Nanobody substitutions against Thi970DRAFT_02322

The target is the nucleoid-associated protein Thi970DRAFT_02322 from Thiorhodovibrio.

Target sequence: MIEDLDKILTIAGRMQTEMPALKEKLAATDFTAEAGGGAVSATVNGKLGIVDLKIAEQIRNDPTTDYDLLETLIKAAISAAQAQAADAAAKAMKELTGGMDIAEG

Starting nanobody, numbered sequentially: QVQLQESGGGLVQAGGSLRLSCKASGILVRKVMTTWYRQAPGKERELVALITAKGILATVDSVKGRFTISRDNVQNTVYLEMNNLKPEDTAVYYCNAIDMAEMDNYWGQGTQVTVSS

Backbone model:
Amino acid sequence: MIEDLDKILTIAGRMQTEMPALKEKLAATDFTAEAGGGAVSATVNGKLGIVDLKIAEQIRNDPTTDYDLLETLIKAAISAAQAQAADAAAKAMKELTGGMDIAEG
Amino acid sequence: QVQLQESGGGLVQAGGSLRLSCKASGILVRKVMTTWYRQAPGKERELVALITAKGILATVDSVKGRFTISRDNVQNTVYLEMNNLKPEDTAVYYCNAIDMAEMDNYWGQGTQVTVSS
């Protein structure tokens, strides 16, 4: 049973009116992470799309580069950037709902 | 693609009853917050009742005791049971779904409810 129906109705109204703009703002925000001490840098947006991927010049110019390690660092950088984006989205939704968990499925 | 289709509206005498349906496709009603809104001519759209994904129900004071919202997860449909209807309830009724996981907001096209005195 609901203990605070007025609060739920208010939050529903806020979500209906504010959530589209919040989603658009997050989609326009970039998140960058590195792996391997800067060997790889990845940037994703708030929709988890990959926006940029850079390999340090020292790695690109090194004939002894271990490509299996490089592939691992690329995945790590992308995963870290995506975690930052997911965390930002979670924080934004928590502020919008006042910390109330009404979306449990 | 997500679609919400309202049905069950019509013309009814004051004191009568109607049951509105909001059938969803492309989303599961058990995973979204579903809200009924209504809009009378020349007025702003107003919230009437909602059911959260968790199954928590809320209704506004003006329809408390007369309107009941419910959900059928098998038929993927949300209902608004409207009893003791009054001319003031005349409006187009809209179904809205909020998917918090995708941060998406969906609307149906509406169904007309007309209550004659």

All structures and outcomes here come from computation, not from laboratory measurement.

What's the predicted binding verdict on L57I in CDR2 with M100I in CDR3?

Result: Indifferent, with no real change. Binder position 57 only grazes the target with either side chain. Isoleucine at 100 keeps methionine's contacts with target M15, M93, I102 and A103, suggesting that either hydrophobic residue fits. The starting design remains the running best.

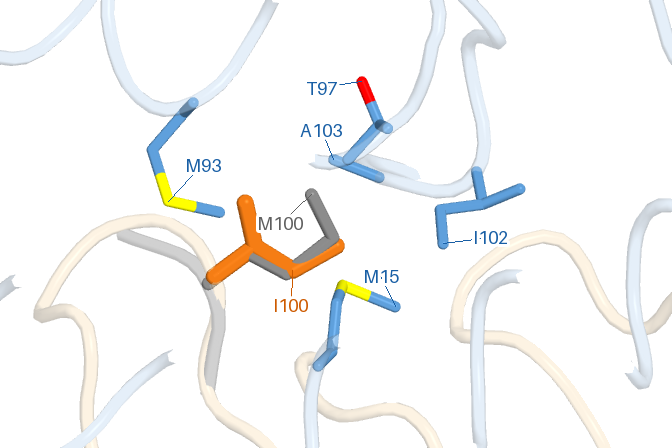
M100I beside target M15, M93, I102 and A103, with the old side chain gray, the new one orange and target residues blue. Only one of the repeated predictions is pictured each time, with dashes for its possible hydrogen bonds; some don't hold up in repeat predictions, and the text doesn't count them.

What do M103L and D104H, both in CDR3, do to predicted affinity?

Result: They lower it. Binder M103 lies against target M19, L22, K23, L26 and M93, while D104 forms a salt bridge with target K23. The variant cannot be placed confidently, so leucine's shorter reach and the lost negative charge are only possible causes.

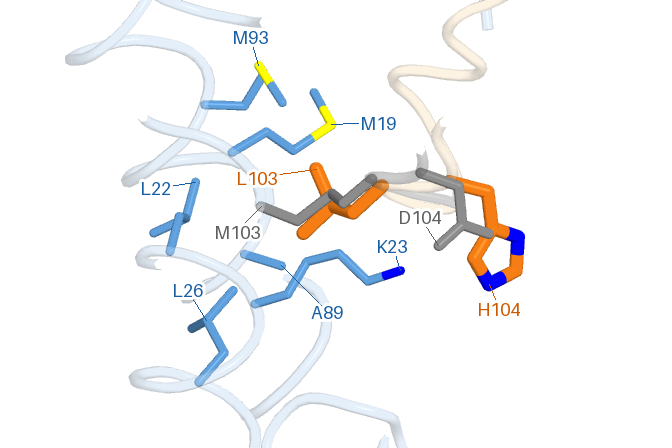
M103L and D104H near target M19, L22, K23 and L26.

Is predicted binding impaired by A53S and L57P in CDR2?

Result: No, it's preserved. Binder residue 53 trades packing against target A103 for a hydrogen bond to the backbone of target E104. Proline at 57 stays peripheral, and binder I98 picks up target A12. Neither substitution is kept.

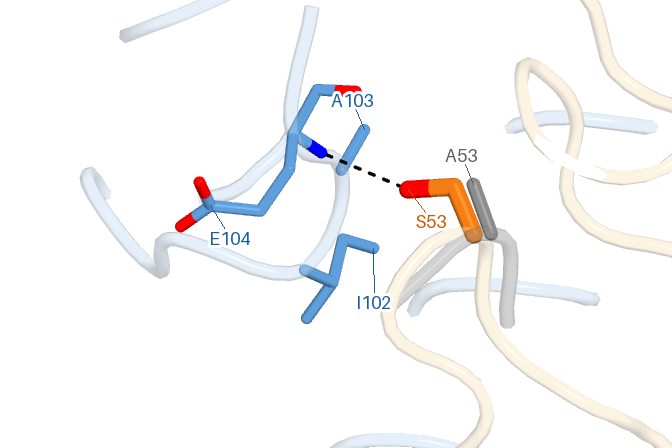
A53S beside target I102, A103 and E104.

Does A53S with L57I improve the modelled fit to the target?

Result: No, predicted binding is about the same. The serine now bonds to the backbone of target I102 and E104, and binder K54 gains contacts along target D101 to A103. The new hydrogen bonds may simply replace bonds to water.

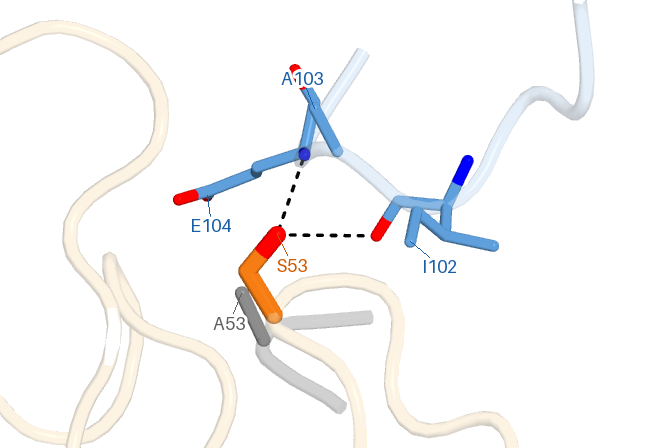
A53S with target I102, A103 and E104.

Is the variant with L50I in CDR2 and N96R in CDR3 expected to out-bind the running best?

Result: No, it falls short. Binder L50 rests on target I8 and L9, whereas N96 only brushes target Q16. No reliable binding arrangement emerges. Isoleucine's different branching or arginine's bulk and charge could be responsible.

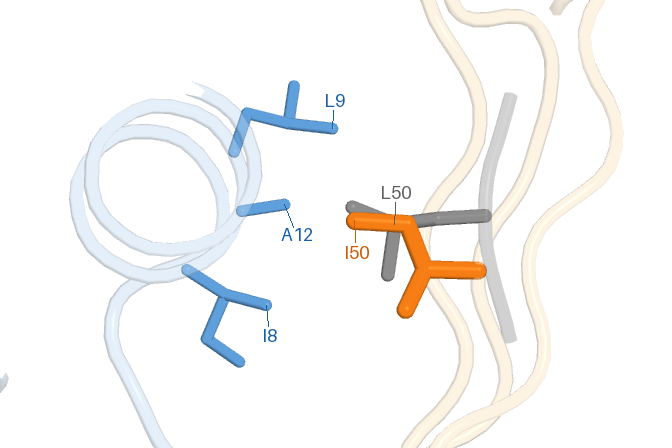
L50I near target I8, L9 and A12.

What's the predicted verdict on L57M with D104N?

Result: Indifferent, so neither is adopted. Binder residue 57 again hardly reaches the target. Asparagine at 104 replaces the salt bridge to target K23 with a hydrogen bond, suggesting that a neutral polar partner serves this lysine about as well.

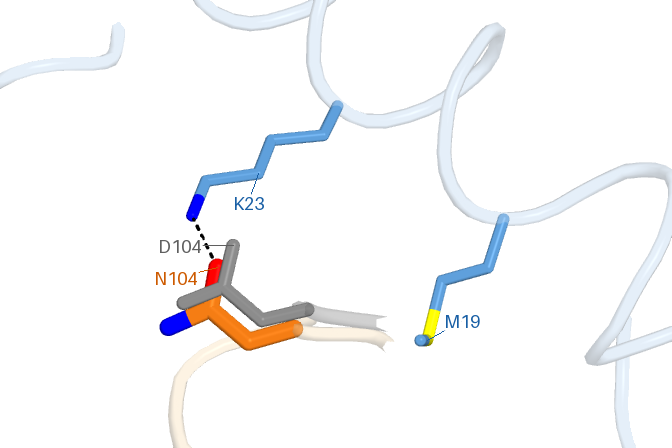
D104N beside target M19 and K23.

What do N96D and I98G in CDR3 do to computed affinity?

Result: They lower it, and the complex is too uncertain to interpret. Glycine removes the side chain with which binder I98 covers target M15, Q16 and M19, plausibly leaving a gap. Aspartate also adds a charge at 96, on the fringe of target Q16.

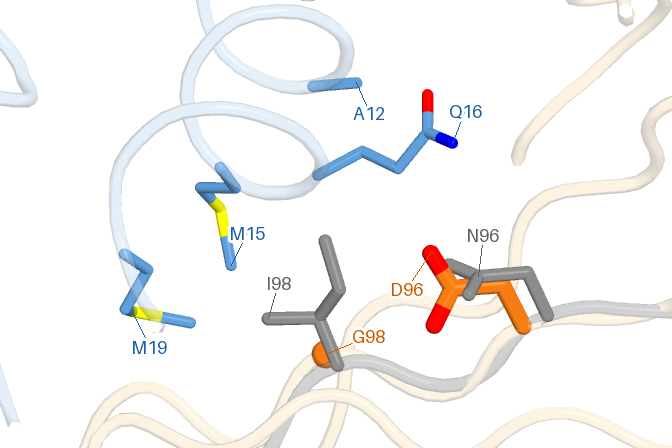
I98G and N96D near target A12, M15, Q16 and M19.

Is modelled binding impaired by K54H in CDR2 with N105Y in CDR3?

Result: Yes, it's impaired. Binder K54 makes a salt bridge and a backbone hydrogen bond with target E104, which histidine scarcely reaches. Tyrosine at 105 exchanges a hydrogen bond to the backbone of target Q16 for packing on target M19 and P20. Meanwhile binder I98 loses target Q16 and M19, and binder E102 loses its bond to target K23. These losses may outweigh the new packing.

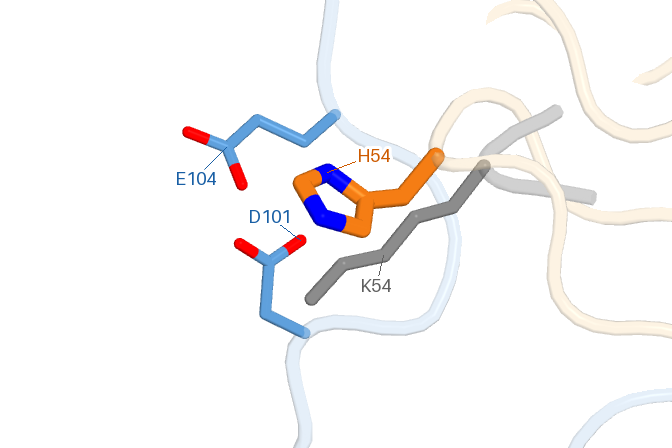
K54H near target D101 and E104.

Do I98L and N105V in CDR3 improve complementarity with the target?

Result: Yes, predicted binding improves, and this variant becomes the running best. Leucine at 98 retains target M15, Q16 and M19. Valine at 105 gives up the bond to target Q16 and settles against target M19 and P20, although binder M33 loses target M15. A compact hydrophobic residue may suit this stretch of helix, but neither substitution can be credited alone.

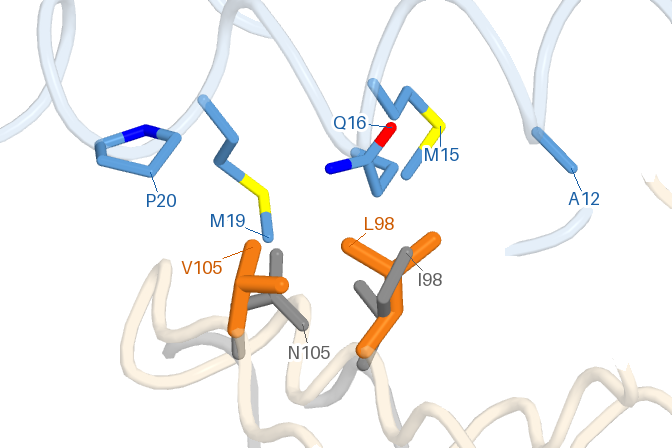
I98L and N105V with target A12, M15, Q16, M19 and P20.

Is the variant with A58L in CDR2 and V105L in CDR3 predicted to out-bind the running best?

Result: No, it falls far short. Binder residue 58 shifts from target L9 to L5 and I8, and residue 105 leaves target M19 and P20 for Q16. Binder L47 and V60 reach target L9, but binder L50 loses target I8 and L9, and binder M33 loses target A12. The larger side chains seem to push the helix out of position.

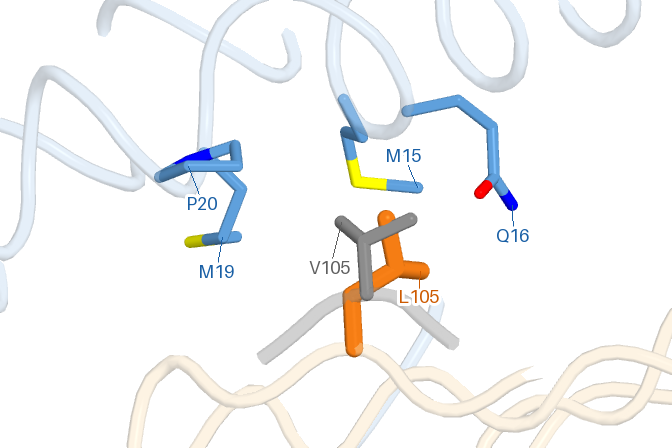
V105L near target M15, Q16, M19 and P20.

What's the computed binding verdict on A53S with V105N?

Result: Unfavorable, with weaker binding. Serine at 53 adds backbone bonds to target I102 and E104, while asparagine at 105 abandons target M19 and P20 to bond with the Q16 backbone again. Since the earlier A53S variants were neutral, losing valine's packing is the likelier cause.

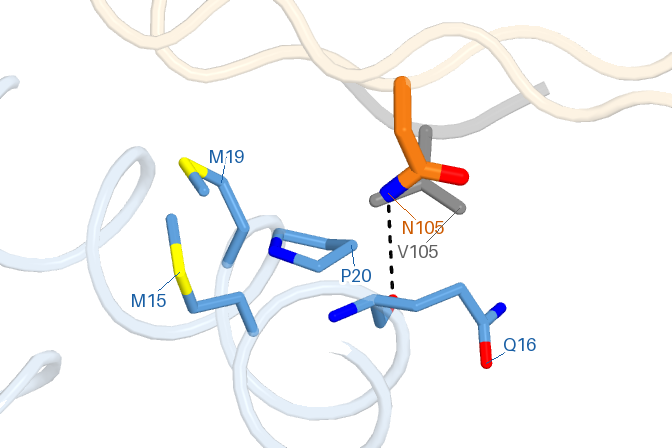
V105N beside target M15, Q16, M19 and P20.

What do L50D in CDR2 and L98F in CDR3 do to expected affinity?

Result: They lower it sharply, leaving no dependable model of the complex. Aspartate puts a charge where binder L50 meets hydrophobic target I8 and L9. Phenylalanine adds a rigid ring where binder L98 meets target M15, Q16 and M19. Either could disrupt the fit.

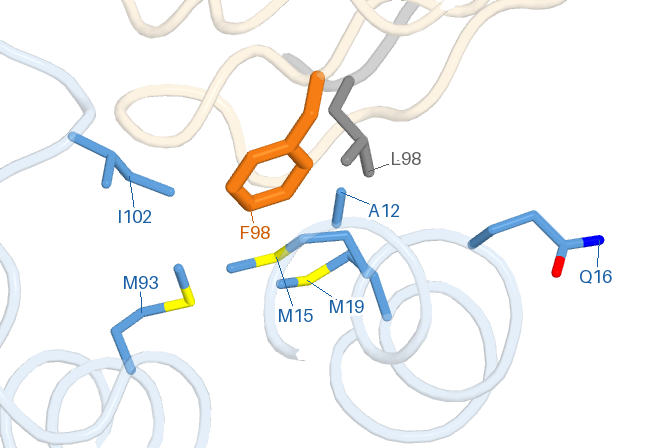
L98F near target A12, M15, Q16 and M19.

Is predicted binding impaired by K54N in CDR2 with M103F in CDR3?

Result: Not at all; it's enhanced, and this is the new running best. Binder K54, by now salt-bridged to target D101, gives way to an asparagine that hydrogen-bonds to that residue's side chain and backbone and lies against target I102 and A103. Binder A53 gains a backbone bond to target I102, and both it and binder K31 contact target E104.

Phenylalanine at 103 keeps target L22, K23, L26 and M93 and swaps M19 for A89, while binder E102 loses its bond to target K23. The ring may fill the space between the target helices better, though the gain belongs to the pair.

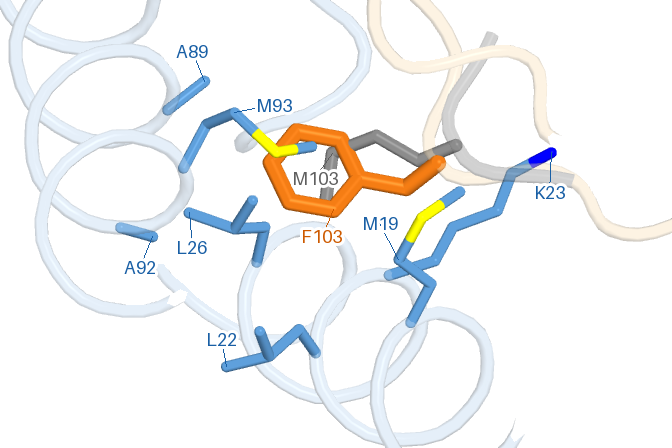
M103F among target L22, K23, L26, A89 and M93.

Do M33F in CDR1 and D104Y in CDR3 improve the modelled fit?

Result: No, predicted binding worsens greatly. Phenylalanine at 33 keeps target A12 and I102 and adds M15. Tyrosine at 104 still touches target K23 but loses the salt bridge, and binder A53 loses target E104. Because the D104N variant tolerated losing the charge, crowding or the absence of any polar bond to K23 is a likelier explanation.

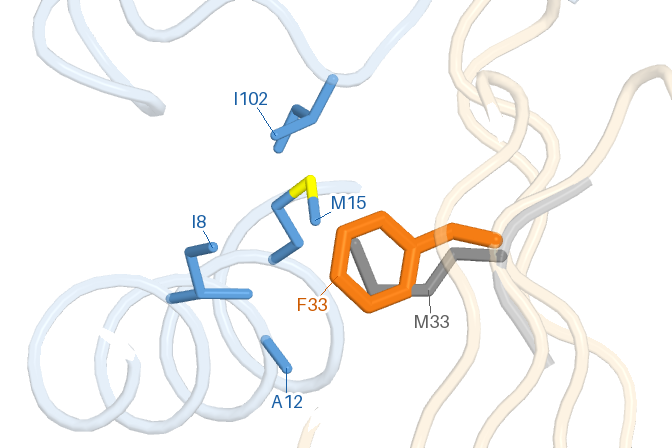
M33F near target I8, A12, M15 and I102.

Is the variant with T52N and A58I in CDR2 expected to out-bind the running best?

Result: No, it falls well short and cannot be positioned reliably. Binder T52 sits against target I102, and A58 against target L5 and L9. Both variants that enlarge 58 fare badly, hinting at limited room, although asparagine may also suit target I102 poorly.

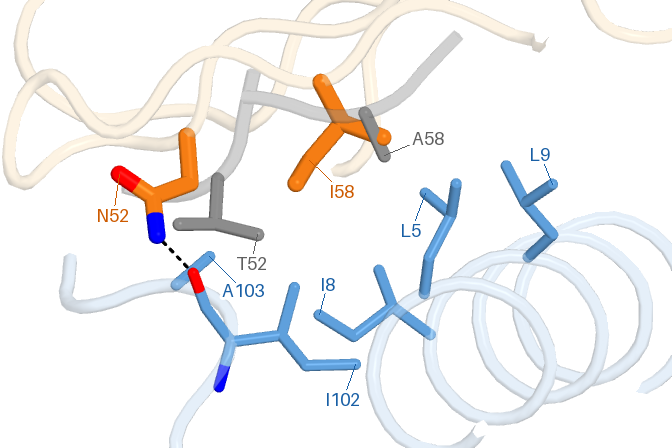
A58I and T52N near target L5, L9 and I102.

What's the predicted verdict on L57K with L98F?

Result: Strongly unfavorable. Binder residue 57 remains marginal, and phenylalanine at 98 still contacts target M15, Q16 and M19. Binder Y37 and L47 gain target Q16 and L9 respectively, but binder K31, M33 and N54 lose interactions with the target's C-terminal loop. With both L98F variants faring badly, the ring is the main suspect, perhaps by shifting the interface.

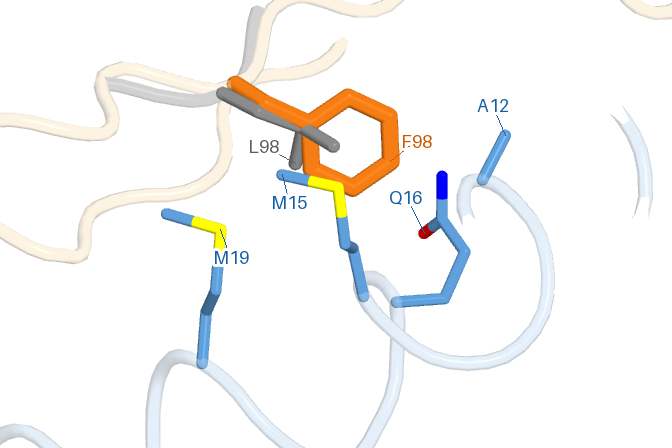
L98F beside target A12, M15, Q16 and M19.

What do the reversions N54K and L98I do to modelled affinity?

Result: They lower it. Lysine at 54 replaces the hydrogen bonds to target D101 with a salt bridge, and isoleucine at 98 touches the same residues as leucine. Binder A53 loses its backbone bond to target I102, while binder K31 and M33 also lose contacts with that loop. Asparagine may hold the loop better, though the two effects are not separated.

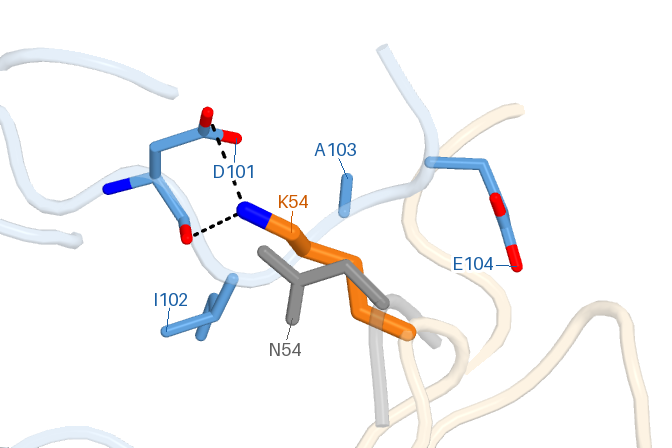
N54K beside target D101, I102, A103 and E104.

The best design overall carries K54N, I98L, M103F and N105V. It is predicted to bind far better than the start, with moderate confidence in its interface.

Final sequence: QVQLQESGGGLVQAGGSLRLSCKASGILVRKVMTTWYRQAPGKERELVALITANGILATVDSVKGRFTISRDNVQNTVYLEMNNLKPEDTAVYYCNALDMAEFDVYWGQGTQVTVSS

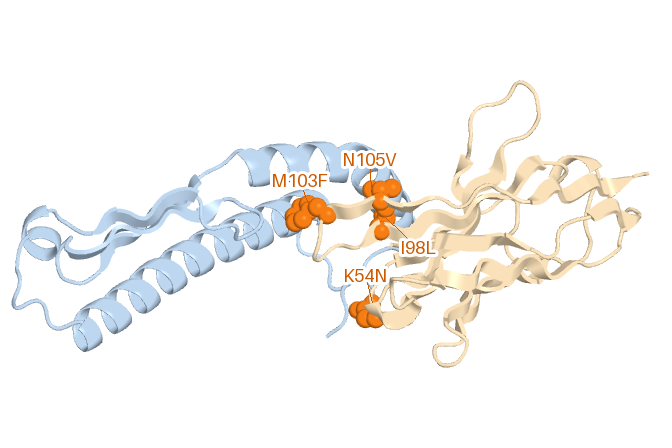
The whole final complex, with the target pale blue, the binder pale orange and side chains that differ from the start as orange spheres.

What does this target want from a binder? The predictions favor closely fitted hydrophobic side chains along its helices. In CDR3, that means leucine at 98 against target M15, Q16 and M19, methionine at 100 (or perhaps isoleucine) against target M15 and M93, phenylalanine at 103 near target L22, L26 and A89, and valine at 105 against target M19 and P20. Binder M33, L50 and a small A58 cover the stretch from target L5 to A12.

They also favor compact polar partners: asparagine at 54 for target D101, the backbone of binder A53 for target I102, and aspartate or asparagine at 104 for target K23. Position 57 appears tolerant, and serine at 53 offers no evident gain.

The changes to avoid, all judged from paired substitutions, are a ring or glycine at 98, extra bulk at 33, 58 or 105, rings at 104, and charges at 50 or 96.